# Reshaping a minibinder against a staphylococcal protein

The target is organic hydroperoxide resistance protein-like 2 from Staphylococcus saprophyticus subsp. saprophyticus. Its site centres on an exposed strand edge, with helices on one side and a sheet surface and loops on the other.

Target sequence: MVKPLYETKVISNGGRDGKVFSEDNTFYQDLAVPKEMGGNGVTESNPEQLFAAGYSACFNNALMHILKSDSKGTIEPEVSVTAYLLPDKNDGGVKLAAELDVTLTDMTQEEAETYVEKAHNYCPYSKALKESIDIEIQVSVN

Starting binder, 82 residues: VPPQPGGVIVIGPDKSPLMEAVKRVFGQVVVRLRRKYADDPERYREEALELRVALLTAIPAEQRALYERFRRILAELRREEQ

The binder's first strand pairs with the backbone of target Ile135, Ile137 and Val139, while its second helix lies across target Tyr84 and Leu86. All structures and outcomes here are computed predictions, not laboratory measurements. Each mutant is compared with the parent sequence, meaning the best design so far.

## 1. Leu49 to Met

Leu49, in the binder's second helix, rests on target Tyr84. Would a swap to Met leave binding unaffected?

Yes, predicted binding is essentially unaffected, and the parent sequence stays. Met49 also rests on Tyr84, suggesting that a flexible hydrophobic chain of similar size can do leucine's job.

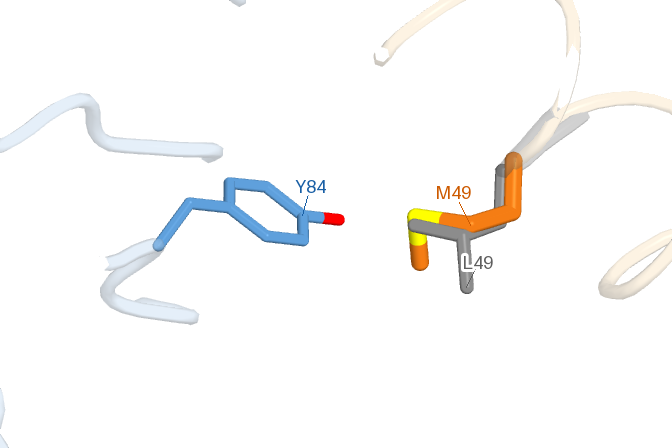
Leu49 to Met, with the old side chain in gray, the new one in orange and target Tyr84 in blue. Dashes in these pictures mark polar contacts in a single prediction; only those that persist from model to model count as bonds in the text.

## 2. Leu49 to Phe

The same leucine against target Tyr84 now becomes Phe. Does binding go up, go down or stay flat?

Predicted binding goes down, and the swap is dropped. No reliable bound arrangement emerges. Since Met is tolerated, the rigid ring may be too bulky here.

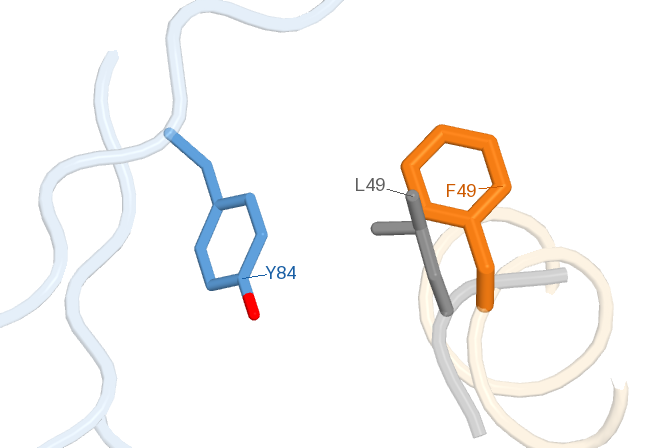
Leu49 to Phe beside target Tyr84.

## 3. Ile11 to Thr

Ile11, on the binder's strand, leans on target His120 and pairs with the backbone of Ile135. How would you characterise binding after a swap to Thr?

Predicted binding is about unchanged, so Ile11 stays. Thr11 keeps the pairing and hydrogen-bonds to His120, while binder Gly12 gains a backbone bond to target Lys130. Polar bonding seems to compensate for lost packing.

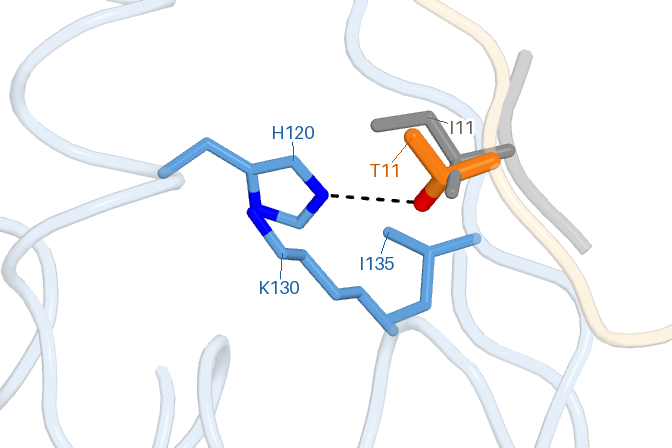
Ile11 to Thr with target His120, Lys130 and Ile135.

## 4. Val30 to Asn, Leu56 to Glu, Ile59 to Asp

In the binder's helices, Val30 grazes target Glu136 and Gln138, and Leu56 sits against Leu86, Ala97 and Asp134, its backbone bonding to Lys95. Binder loop residue Ile59 touches target Lys89. What happens if they become Asn, Glu and Asp, respectively?

Predicted binding falls sharply, with no dependable pose, and the mutant is discarded. Burying a carboxylate at position 56, beside hydrophobic residues and acidic Asp134, is plausibly costly, but no single swap can be blamed.

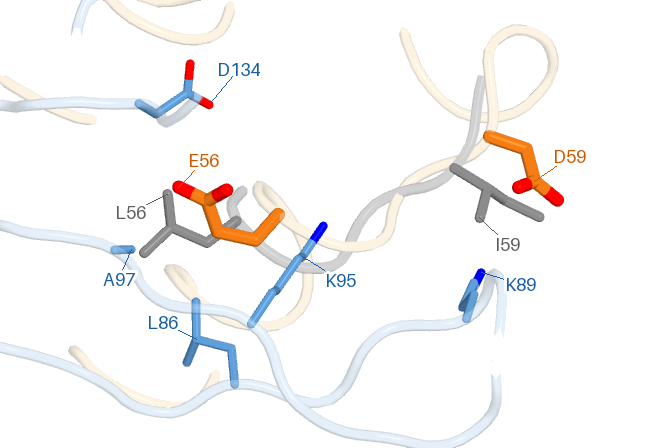
Leu56 to Glu and Ile59 to Asp with target Leu86, Lys89, Lys95, Ala97 and Asp134.

## 5. Tyr44 to Thr

Tyr44, in the binder's second helix, hydrogen-bonds to target Gln138. Assume it becomes Thr. Is binding predicted to drop?

No, it is predicted to stay about level, and the parent sequence stands. Thr44 makes no lasting contact, and binder Leu49 leaves target Tyr84. However, binder Arg45 gains salt bridges to target Glu99 and Asp101, which may offset such losses.

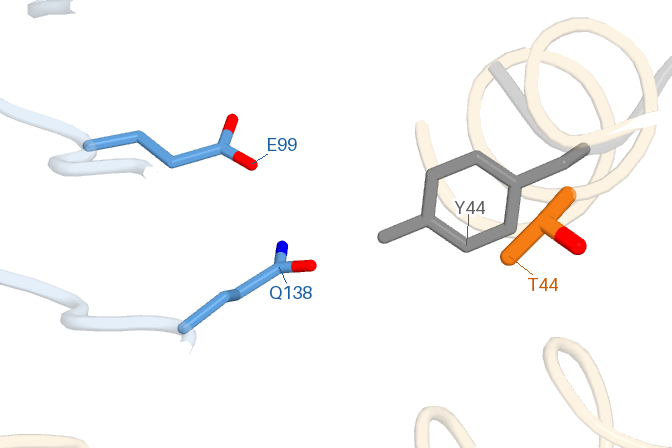
Tyr44 to Thr with target Glu99 and Gln138.

## 6. Ile9 to Met

Ile9, midway along the binder's strand, pairs with the backbone of target Ile137. Is it true that a swap to Met would make no difference?

No, predicted binding rises, and this mutant becomes the parent sequence. Met9 keeps the pairing and also packs against Ile137, while binder Val10 and Arg52 settle onto target Glu136. An unbranched chain may fit more easily here, although its Ile137 packing does not persist in every later model.

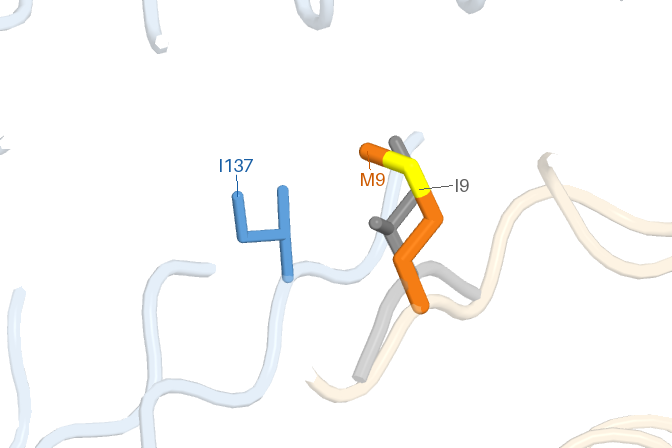
Ile9 to Met beside target Ile137.

## 7. Gly7 to Tyr, Ile11 to Thr, Ile59 to Thr

Binder strand residue Gly7 bonds through its backbone to target Glu113 and Val139. Binder Ile11 and Ile59 touch target His120 and Lys89, respectively. With Tyr at 7 and Thr at both other positions, is binding up, down or flat?

It is roughly flat in the prediction, and none of the swaps is kept. Tyr7 lies against Glu113 and Val139, Thr11 hydrogen-bonds to His120, and Thr59 only brushes Lys89. Gains and losses may cancel, or each may matter little.

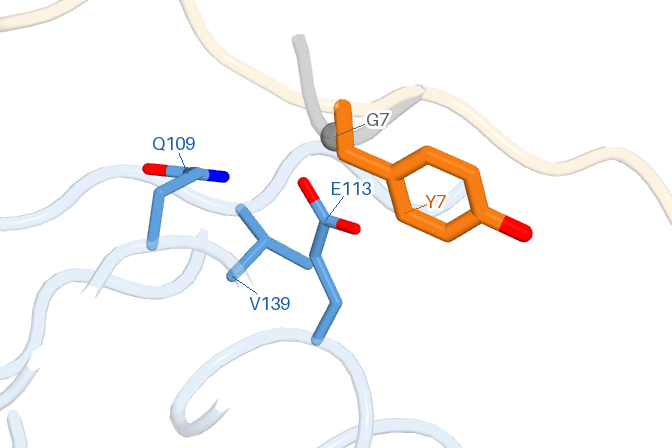
Gly7 to Tyr with target Gln109, Glu113 and Val139.

## 8. Gly7 to Tyr, Val8 to Leu, Met9 to Tyr

Along the binder's strand, Gly7 bonds to target Glu113 and Val139, Val8 rests on Glu136 and Gln138, and Met9 pairs with Ile137. How would you describe binding once they become Tyr, Leu and Tyr?

Predicted binding is impaired, so the parent sequence stays. Tyr7 now meets Glu136 and Gln138, Leu8 moves to target Glu113, Val116, Glu117 and Ile137, and Tyr9 hydrogen-bonds to Glu117. The strand appears to shift register, perhaps to accommodate the combined bulk.

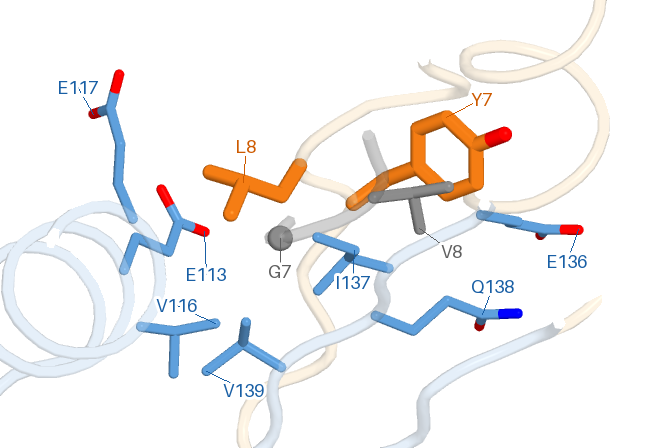
Val8 to Leu and Gly7 to Tyr with target Glu113, Val116, Glu117 and Glu136 through Val139.

## 9. Val8 to Arg

Binder Val8 nestles against target Glu136 and Gln138. If you introduce Arg here, what happens to binding?

Predicted binding decreases steeply, and the swap is rejected. The binder can no longer be placed with confidence. Arginine could in principle pair with Glu136, but its long, charged chain probably fits poorly where compact valine sits.

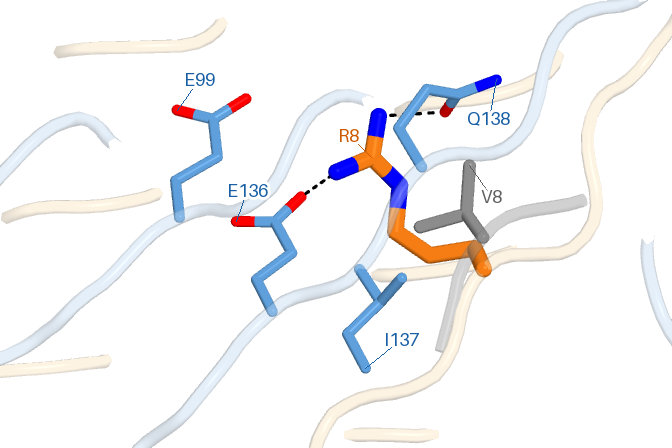
Val8 to Arg with target Glu99, Glu136, Ile137 and Gln138.

## 10. Val8 to Leu

Assume that this valine, against target Glu136 and Gln138, becomes Leu instead. Is binding predicted to drop?

Yes, it is predicted to drop, and Val8 stays. Leu8 touches the same residues, but binder Val10 and Phe26 lose contact with Glu136, and binder Tyr44 loses its bond to Gln138. Together with Arg, this suggests a tight space suited to valine, whose beta-branched shape also favors strands.

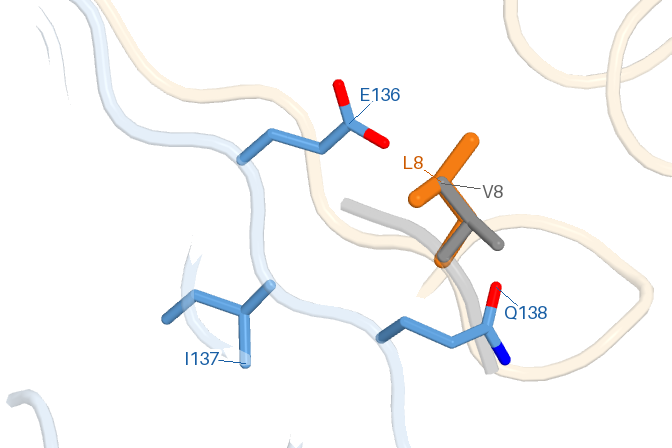
Val8 to Leu with target Glu136, Ile137 and Gln138.

## 11. Gly7 to Ser

Binder Gly7 reaches target Glu113 and Val139 through its backbone alone. Would a swap to Ser leave binding as it is?

No, binding is predicted to rise, and Ser7 joins Met9 in the parent sequence. Serine keeps the Val139 pairing while touching and hydrogen-bonding to Glu113. A side chain probably helps both by adding contact and by restraining a backbone that glycine leaves flexible.

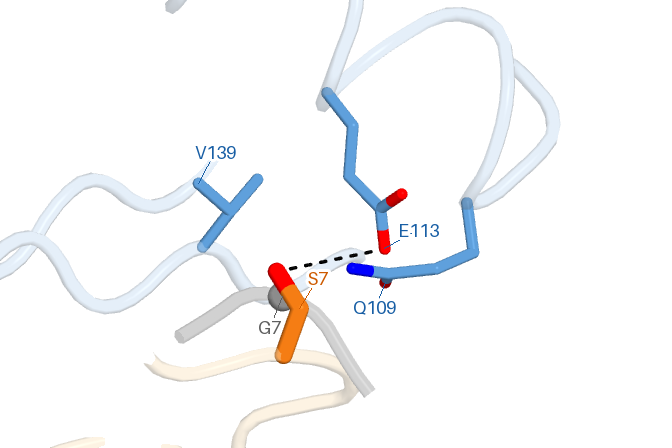
Gly7 to Ser with target Gln109, Glu113 and Val139.

## 12. Ser7 to Tyr, Met9 to Leu, Ile11 to Thr

Binder Ser7 hydrogen-bonds to target Glu113, while Met9 and Ile11 pair with target Ile137 and Ile135. Is binding up, down or flat after swaps to Tyr, Leu and Thr?

Predicted binding is down, and the mutant is set aside. Tyr7 touches Glu113 without the hydrogen bond, Leu9 contacts target His120 and Ile137, and Thr11 bonds to His120. Binder Arg52 loses its hydrogen bond to target Tyr84. Thr11 alone is neutral in an earlier parent, so suspicion falls on positions 7 and 9, without separating them.

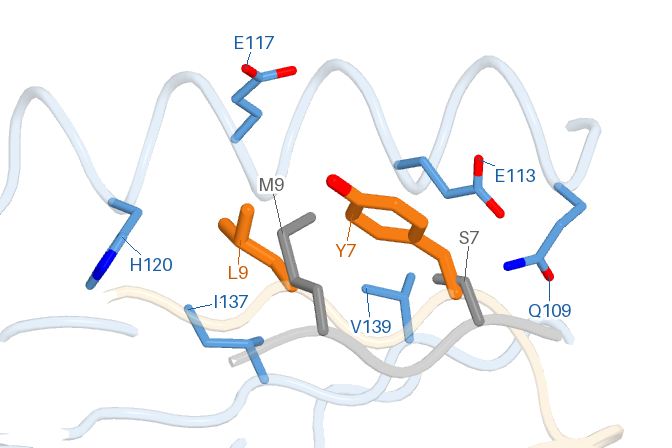
Ser7 to Tyr and Met9 to Leu with target Glu113, His120, Ile137 and Val139.

## 13. Met9 to Tyr, Val10 to Leu, Leu49 to Arg

Binder Met9 pairs with target Ile137, while Val10 and Leu49 rest on target Glu136 and Tyr84. How would you characterise binding with Tyr, Leu and Arg in their places?

Predicted binding is severely impaired, and the parent sequence holds. Tyr9 reaches target Glu113 and Val139, and Leu10 stays on Glu136, but Arg49 finds no stable partner. Binder Arg52 also loses its hydrogen bond to Tyr84. A crowded strand and a loosened helix could both contribute.

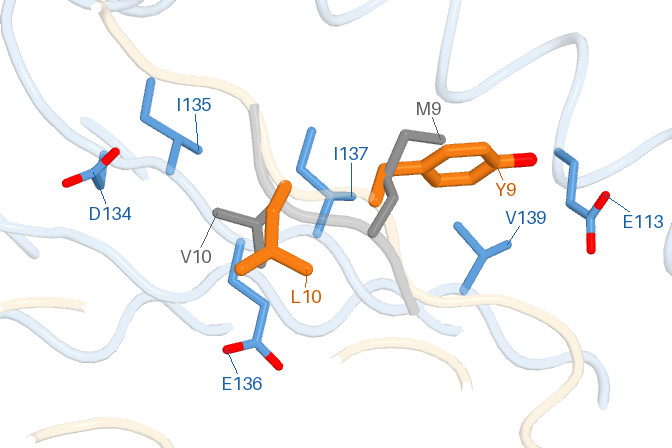
Met9 to Tyr and Val10 to Leu with target Glu113, Glu136, Ile137 and Val139.

## 14. Ser7 to Met, Arg34 to Thr, Thr57 to Ala

Binder Ser7 hydrogen-bonds to target Glu113. In the binder's helices, Arg34 bonds to target Gln138, and the backbone of Thr57 to target Lys89. What happens if you introduce Met, Thr and Ala, respectively?

Predicted binding increases, and all three swaps are kept. Met7 lies against Glu113 and target Val139, preserving the strand pairing, and Ala57 retains the backbone bond. Thr34 has no lasting contact, and binder Tyr44 also lets go of Gln138. Broader packing at position 7 may outweigh the lost bonds, but no swap is tested alone.

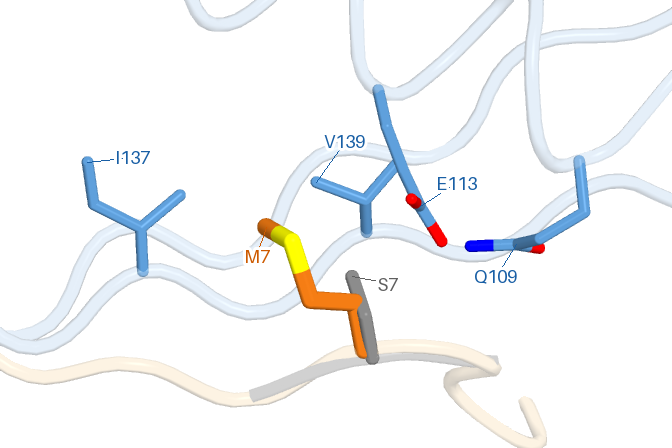
Ser7 to Met with target Gln109, Glu113, Ile137 and Val139.

## What this target wants

Mutant 14 is the best design overall. It carries Gly7 to Met, Ile9 to Met, Arg34 to Thr and Thr57 to Ala, and is predicted to bind far better than the start, with a confidently modelled interface.

Its sequence: VPPQPGMVMVIGPDKSPLMEAVKRVFGQVVVRLTRKYADDPERYREEALELRVALLAAIPAEQRALYERFRRILAELRREEQ

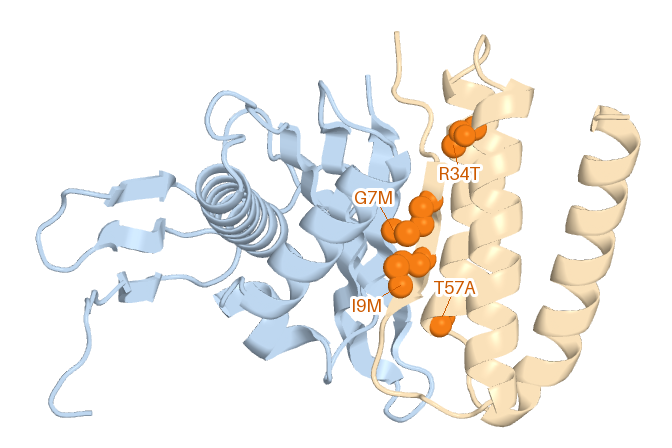
The whole final complex, with the target in pale blue, the binder in pale orange and side chains that differ from the start as orange spheres.

The predictions favor a binder strand whose positions 7, 9 and 11 pair with target Val139, Ile137 and Ile135. Position 7 does better with Ser than Gly, and Met belongs to the best combination. Position 8 prefers compact Val, position 9 prefers flexible Met to Ile, and position 11 accepts Ile or Thr.

Beyond the strand, the favored designs keep Leu49 on target Tyr84, with Met tolerated, and hydrophobic Leu56 on target Leu86 and Ala97. Binder Lys23, Arg52 and Glu62 supply salt bridges, though no swap tests them, while the hydrogen bonds from positions 34 and 44 appear dispensable.

The predictions argue against Leu or Arg at position 8 and Phe at 49. With less certainty, because these swaps come only in groups, they also discourage Tyr at 9, Arg at 49 and acidic side chains at 56 and 59.